# Supplementary Note: Sequential Variants of a Nanobody Against UPF0235 Protein OP8BY_0833

The target is the bacterial UPF0235 protein OP8BY_0833.

Target sequence: MAKTILTVRVQPKASKREIVPITATEFRVRLTSAPEKGRANRELLELLSEHLDLPLSRLKIVRGEKSRVKLVEIS

Starting nanobody, the first working design: QVQLVESGGGLVQAGGSLRLSCAASESISRIGMMGWFRQAPGPEREFVATIFLNNGHKYYRNSVKGRFTISRDNAKNTVYLQMNNMKPEDTAVYYCAAMGAVTTANEPHSMYWGQGTQVTVSS

The two are predicted to dock like this:
């Protein structure tokens, strides 16, 4: 059962949103939200949903929820 | 069936220009991102340029900014990479990539890759 996993390096509290591929499987993402109370995580998934044309229900942080480096699964 | 087809590679002199094309098969739907990666001798394909199809945002590897331009055909899932002022260090196999879903709405989105096209820059 193959699933797509993205490695995402997140910078919260940035001045603007940015999503940049670093490698085939890794993205650098700048978010404007503060990291507290899951705000940055929600913004991350919304940004990915918009940029990758995916419904939010297909995206899940599966590792690194409280870390700058996160694994995001696309189901 | 082949999901991505690259063309336009070849031999070019340093300082010259080359234009790559990549056409995504109609079997890939809901494409959110297309881009170019390259692989010289080494373990990884390195990012070159990407375009996000929903909003038109473009991103480039720093070493190619100002020299390479990614663009798309408005009518098709086709992207181009215009490579100007080419340098020997640009020599690589260039791969097109697309993130989308094959055939049905039920398939998960994945990164799909072309077979690559050789670009060689002679000094």
């Amino acid at each position: 059962m193959a699933k797509t996993i993205l490695t995402v390096r997140v910078q919260p509290k940035a001045s603007k949103r940015e999503i940049v591929p670093i490698t085939a499987t890794e993205f650098r993402v700048r978010l404007t939200s503060a990291p507290e109370k899951g705000r940055a995580n929600r913004e991350l998934l919304e940004l990915l949903s918009e940029h990758l044309d995916l419904p939010l229900s297909r995206l899940k942080i599966v590792r690194g929820e409280k870390s700058r480096v996160k694994l995001v699964e696309i189901s | 069936q082949v999901q991505l087809v690259e063309s336009g590679g070849g031999l070019v002199q340093a300082g010259g220009s080359l234009r790559l094309s990549c056409a995504a098969s109609e079997s890939i739907s809901r494409i959110g991102m297309m881009g170019w990666f390259r692989q010289a001798p080494g373990p990884e394909r390195e990012f070159v340029a990407t375009i996000f199809l929903n909003n038109g945002h473009k991103y480039y590897r720093n070493s190619v900014k100002g020299r390479f331009t990614i663009s798309r055909d408005n009518a098709k899932n086709t992207v181009y990479l215009q490579m100007n002022n080419m340098k020997p260090e640009d020599t690589a196999v260039y791969y097109c990539a697309a993130m989308g879903a094959v055939t049905t709405a039920n398939e998960p989105h994945s990164m799909y890759w072309g077979q690559g096209t050789q670009v060689t820059v002679s000094s």

Every structure and every statement about binding here comes from computation, not from experiment. Residues are numbered sequentially along each chain, not by an antibody scheme.

## 1. M33R

Computed M33R vs. the working design: strongly negative for binding, so M33 stays. M33 sits in CDR1 and rests against the target's P21, a nonpolar contact. For R33 the model offers no placement that can be trusted. A likely reason is that a charged side chain gives up the nonpolar contact that methionine makes with proline.

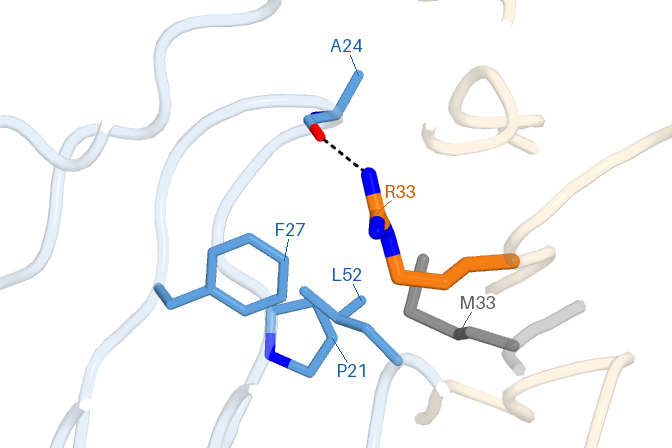
Close-up of M33R, with the old side chain in gray, the new one in orange and target residues P21, A24, F27 and L52 in blue. These views use one predicted model apiece and draw its polar contacts as dashes; the text counts only contacts that most of the models share.

## 2. R30E and H109F

Predicted binding strength for the R30E and H109F variant seems higher than for the working design, and both swaps are carried forward. In CDR1, R30 hydrogen-bonds to the backbone of the target's D53; E30 instead forms a salt bridge with the target's R58. In CDR3, H109 touches L54, while F109 reaches L52, L54 and I74. The backbone hydrogen bond from position 109 to T4 persists, and the binder's F52 gains contact with L52. Opposite charges at one site and a greasier side chain at the other plausibly both help, but the pair is tested together, so neither earns the credit alone.

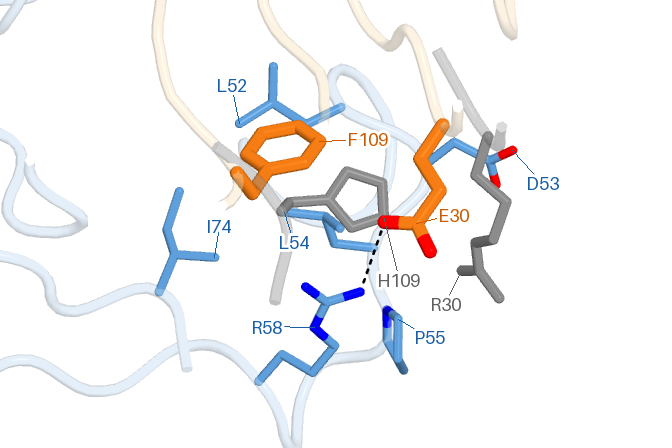
Close-up of R30E and H109F with target residues L52, D53, L54, P55, R58 and I74.

## 3. G32Y

My guess, from the model, is that G32Y weakens binding; the working design keeps G32. This CDR1 glycine makes only marginal contact with the target's H51 and L52. Y32 has no reliably predicted position, so its contacts cannot be read. Perhaps the site has little room for a large aromatic side chain where there was none.

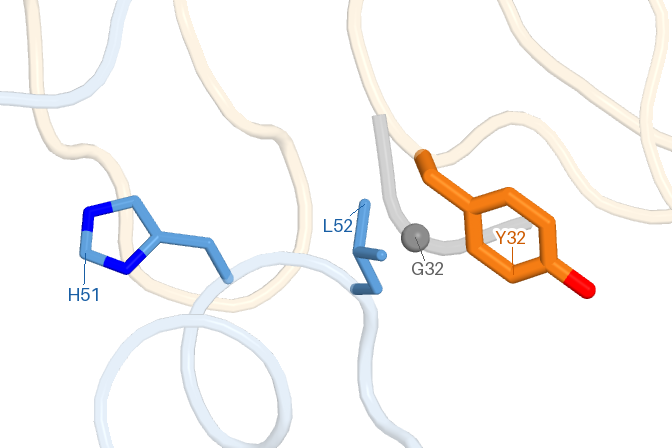
Close-up of G32Y with target residues H51 and L52.

## 4. G32A and M111E

In silico, the affinity of the G32A and M111E variant declines relative to the working design, and neither swap is kept. A32 still only grazes H51 and L52. In CDR3, E111 keeps M111's contact with the target's A24 and adds a hydrogen bond to its backbone. The whole pose shifts, however. M99 gains contact with A24, but E30 loses its salt bridge with R58, F37 loses T23 and F52 loses L52. Those losses may outweigh the gains, though the trial cannot say which swap causes the shift.

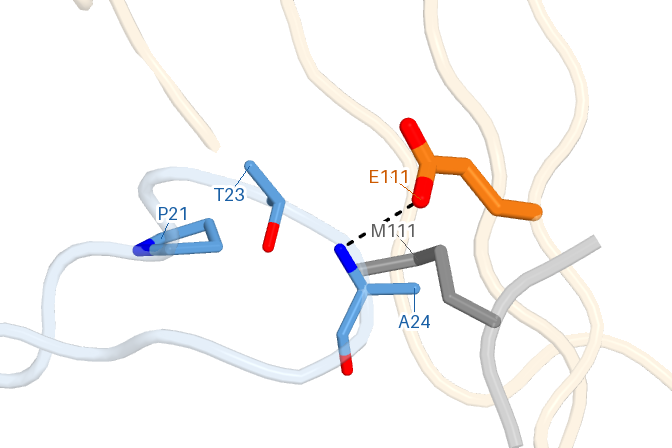
Close-up of M111E with target residues P21, T23 and A24.

## 5. N55D

Computed N55D vs. the working design: strongly negative for binding, and N55 is retained. N55, in CDR2, hydrogen-bonds to the target's E50. The two side chains are close in size, but aspartate is negatively charged, and the model finds no dependable pose for it. Repulsion between D55 and E50 is a reasonable inference.

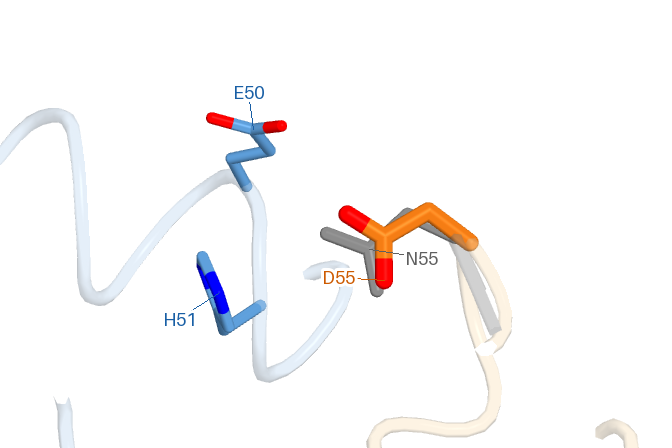
Close-up of N55D, laid onto the earlier design's pose, with target residues E50 and H51.

## 6. M33F

Predicted binding strength for the M33F variant seems level with the working design, which keeps M33. Methionine here touches the target's P21 and F27. F33 holds both and adds L52, yet the extra contact brings no computed gain. Both side chains are large and nonpolar, which may be why they are interchangeable.

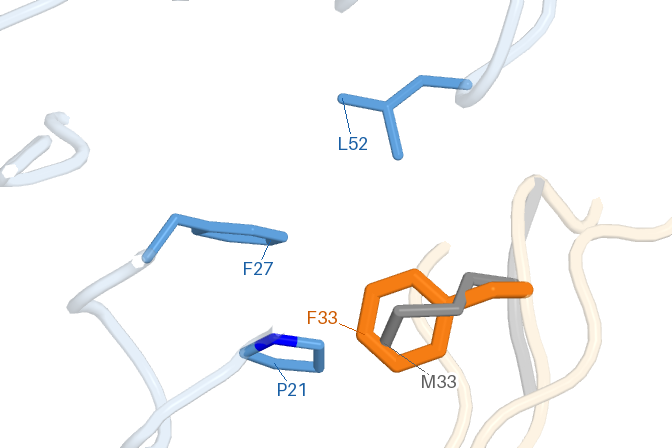
Close-up of M33F with target residues P21, F27 and L52.

## 7. F52Y

My guess, from the model, is that F52Y strengthens binding, and by a large margin; Y52 joins the working design. F52, in CDR2, lies against the target's I19, H51 and L52. Y52 preserves all three contacts and adds a hydrogen bond to the backbone of I19. Because this is a single swap, the predicted gain belongs to it, and the added polar group is the probable cause: tyrosine is phenylalanine plus a hydroxyl.

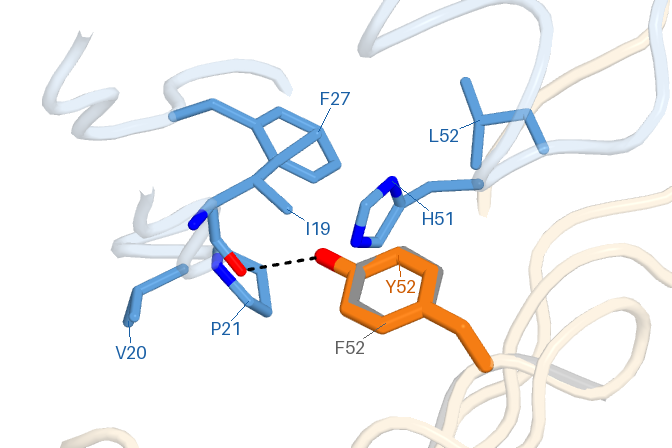
Close-up of F52Y with target residues I19, V20, P21, F27, H51 and L52.

## 8. Y59E

In silico, the Y59E variant's affinity improves over the working design, and E59 is carried forward. Y59, in CDR2, touches the target's E18, I19 and V20 and hydrogen-bonds to H51. E59 keeps I19 and V20 and hydrogen-bonds to the backbone of I19, but it sits near E18, which has the same charge. Nearby, N55 gains a hydrogen bond to H51 as H57 loses its own. The new bond to I19 may offset the unfavorable charge, though the contacts are too mixed to settle the matter.

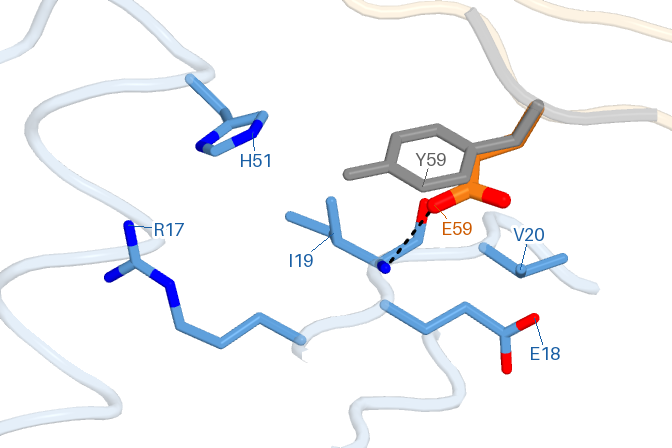
Close-up of Y59E with target residues R17, E18, I19, V20 and H51.

## 9. Y52F and F109E

Computed Y52F and F109E vs. the working design: strongly negative for binding, and both swaps are dropped. Y52F gives up the hydroxyl that goes with the I19 backbone hydrogen bond. F109E puts a negative charge where F109 touches the target's L52, L54 and I74. No trustworthy pose emerges. The charge in nonpolar surroundings is a plausible culprit, but the two effects are not separated.

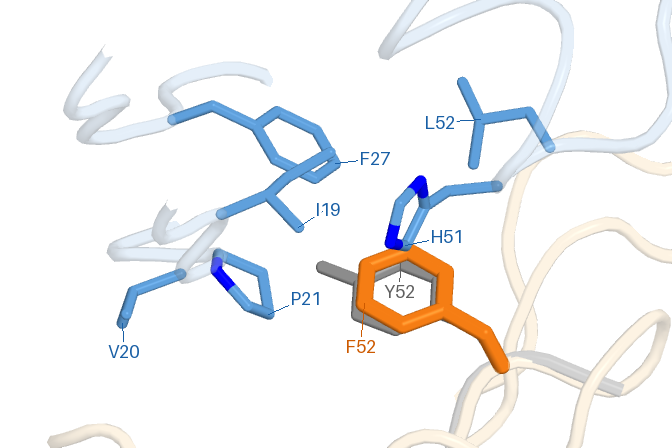
Close-up of Y52F, laid onto the earlier design's pose, with target residues I19, V20, P21, F27, H51 and L52.

## 10. E59Y and M99R

Predicted binding strength for the E59Y and M99R variant seems far lower than for the working design, which stays unchanged. E59Y restores a residue that an earlier working design carried. M99R, in CDR3, replaces a side chain that touches the target's L6, F27 and L52. Neither new residue is placed with confidence. Suspicion falls on the arginine, whose charge suits those nonpolar neighbors poorly, but M99R is not tested alone here.

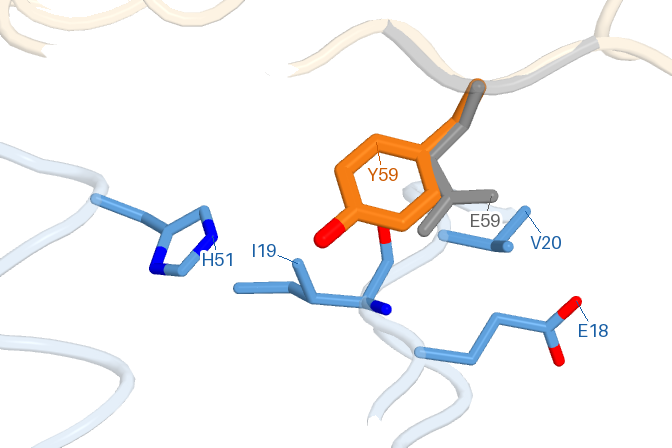
Close-up of E59Y, laid onto the earlier design's pose, with target residues E18, I19, V20 and H51.

## 11. Y52L and N55R

My guess, from the model, is that the Y52L and N55R pair weakens binding, and severely; neither is adopted. Y52 contacts I19, H51 and L52 and hydrogen-bonds to the I19 backbone, while N55 hydrogen-bonds to E50 and H51. Leucine is nonpolar and cannot replace the tyrosine's side-chain hydrogen bond. Arginine might be expected to suit E50, yet the model settles on no credible pose, and the pairing hides which swap does the harm.

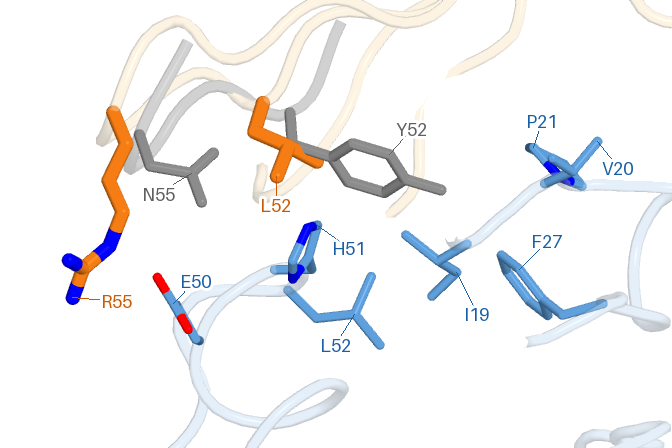
Close-up of Y52L and N55R with target residues I19, V20, P21, F27, E50, H51 and L52.

## 12. G32L and P108Y

In silico, the affinity of the G32L and P108Y variant declines steeply relative to the working design, so G32 and P108 remain. G32 grazes H51 and L52; P108, in CDR3, rests on the target's A2. Both swaps add bulk, and the predicted interface is no longer reliable. Crowding is possible at either site, and this trial cannot assign it.

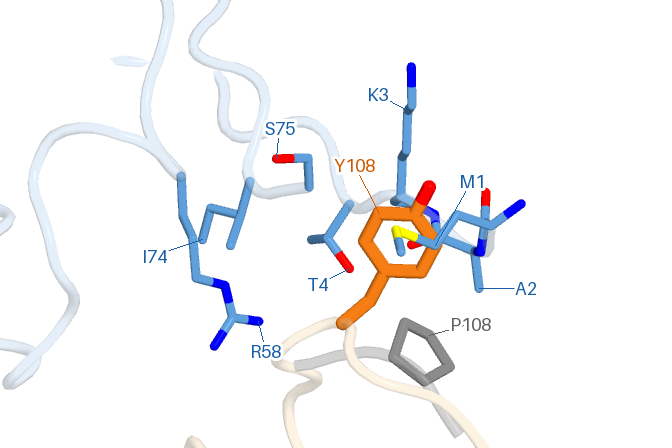
Close-up of P108Y, laid onto the earlier design's pose, with target residues M1, A2, K3, T4, R58, I74 and S75.

## 13. G32L and S110K

Computed G32L and S110K vs. the working design: strongly negative for binding, and both swaps are set aside. S110, in CDR3, has only slight contact with the target's T4, so K110 disturbs little that is visible. The new side chains have no dependable placement. Leucine's added bulk at position 32 is one possible cause, with lysine's contribution unknown.

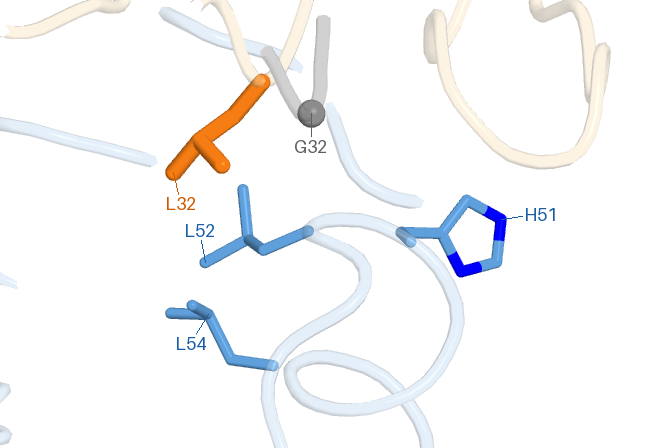
Close-up of G32L with target residues H51, L52 and L54.

## 14. G32L

Predicted binding strength for the G32L variant seems far lower than for the working design, which keeps its glycine. Alone, the swap is enough to cost the model its confident pose. Since G32 makes so little contact, the problem is probably the bulk that arrives, not an interaction that leaves. The two preceding trials therefore say little about P108Y or S110K.

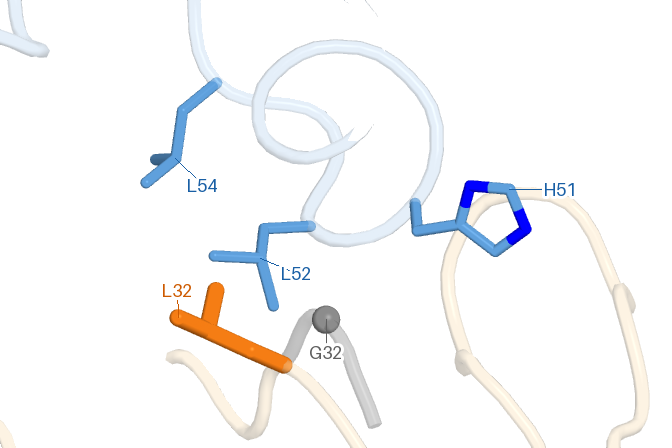
Close-up of G32L, tested alone, with target residues H51, L52 and L54.

## 15. P108A

My guess, from the model, is that P108A leaves binding unchanged; P108 stays in the working design. Proline and alanine both rest against the target's A2. Both are small and nonpolar, which fits the flat result.

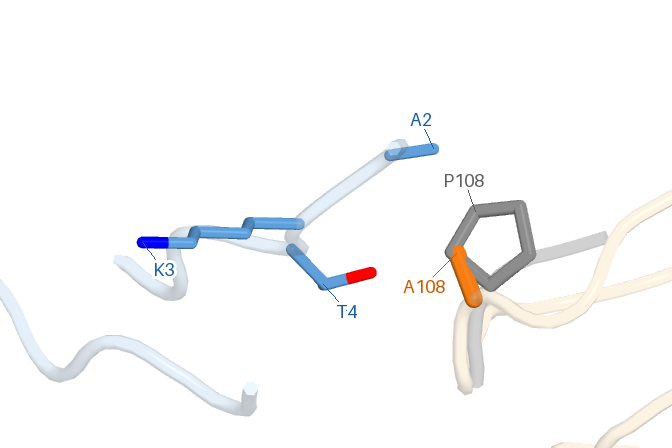
Close-up of P108A with target residues A2, K3 and T4.

## 16. E59L

In silico, the E59L variant's affinity declines sharply relative to the working design, and E59 is retained. E59 hydrogen-bonds to the I19 backbone and touches I19 and V20. Leucine could suit the nonpolar neighbors and would remove the like charge near E18, but its side chain cannot hydrogen-bond. That loss is the likeliest reason the pose becomes unreliable.

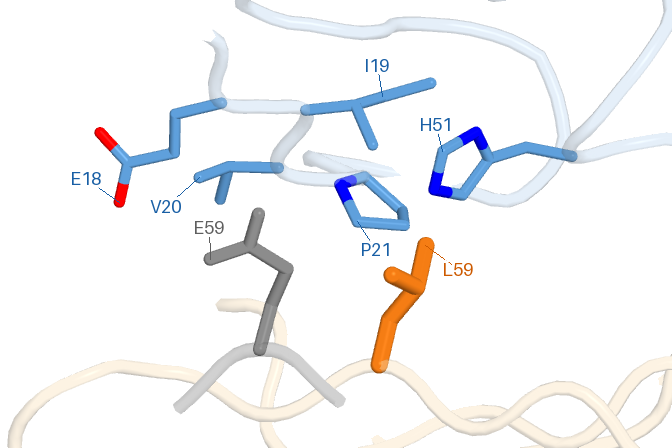
Close-up of E59L with target residues E18, I19, V20, P21 and H51.

## 17. S110D

Computed S110D vs. the working design: strongly negative for binding, so S110 stays. Serine's slight contact with T4 gives way to no steady contact at all, and the salt bridge between E30 and the target's R58 disappears. Losing that charge pair may contribute, but the contacts do not fully explain so large a drop.

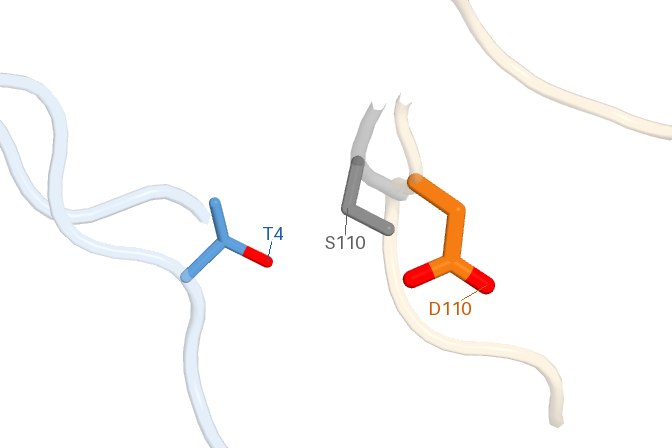
Close-up of S110D with target residue T4.

## 18. M33T and M99T

Predicted binding strength for the M33T and M99T variant seems far lower than for the working design, and both methionines are kept. M33 touches P21 and F27; M99 touches L6, F27 and L52. Threonine is smaller and more polar, so both sites probably lose nonpolar contact. No confident pose remains to show it, and the two losses are not separated.

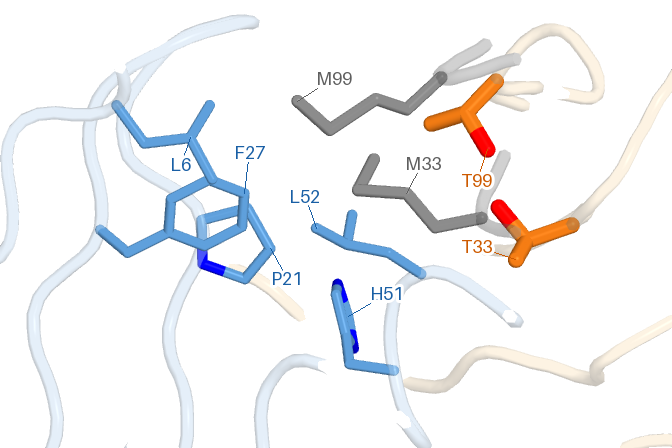
Close-up of M33T and M99T with target residues L6, P21, F27, H51 and L52.

## 19. T50Y and H57M

My guess, from the model, is that the T50Y and H57M pair weakens binding, again by a large margin; neither swap is kept. Both sites are in CDR2, where T50 touches the target's P21 and H57 touches H51. Tyrosine is much larger than threonine and may crowd its site, but the model gives no reliable pose, and H57M could share the blame.

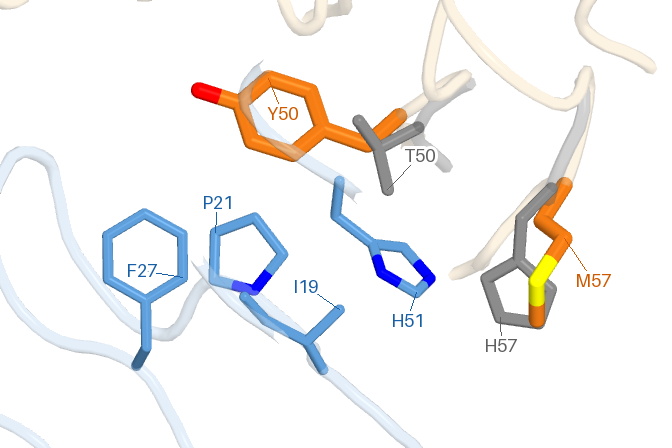
Close-up of T50Y and H57M with target residues I19, P21, F27 and H51.

## The final design

The best design overall is the one reached with Y59E. It carries R30E, F52Y, Y59E and H109F, and its predicted binding is far stronger than the starting nanobody's.

Final sequence: QVQLVESGGGLVQAGGSLRLSCAASESISEIGMMGWFRQAPGPEREFVATIYLNNGHKEYRNSVKGRFTISRDNAKNTVYLQMNNMKPEDTAVYYCAAMGAVTTANEPFSMYWGQGTQVTVSS

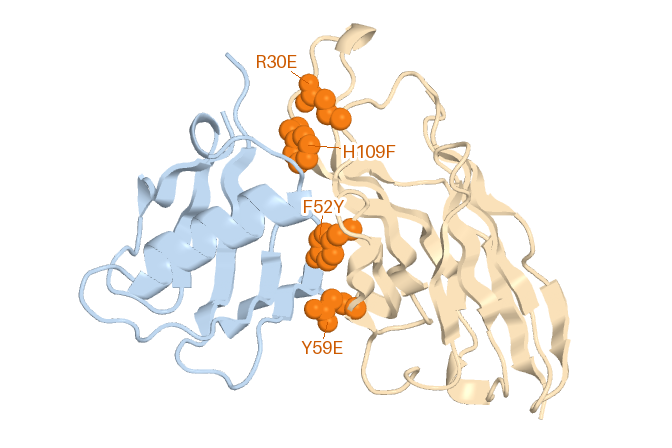
The whole final complex, with the target in pale blue, the binder in pale orange and the side chains that differ from the start as orange spheres.

## What this target wants from a binder

The predictions favor a nonpolar core edged with well-placed polar groups. At position 33, a large nonpolar side chain suits P21 and F27: methionine and phenylalanine score alike, while arginine fares badly. Methionine at 99 appears to do similar work against L6, F27 and L52, though its replacements are tried only in pairs. Phenylalanine at 109 fits L52, L54 and I74 in the best design, again without a test of its own.

Around I19, the predictions favor side chains that combine contact with hydrogen bonding. Tyrosine at 52 is the clearest case. At 59, glutamate does better than tyrosine and far better than leucine, despite its closeness to E18. Asparagine at 55 suits E50 and H51, and aspartate there is best avoided. Glutamate at 30 can pair with R58, though its separate value is untested.

Position 32 is best left as glycine, since both tyrosine and leucine are predicted to hurt. Position 108 tolerates proline or alanine equally. Aspartate at 110 is best avoided, even though serine there touches little. Light contact in the model does not mean a position is free to change.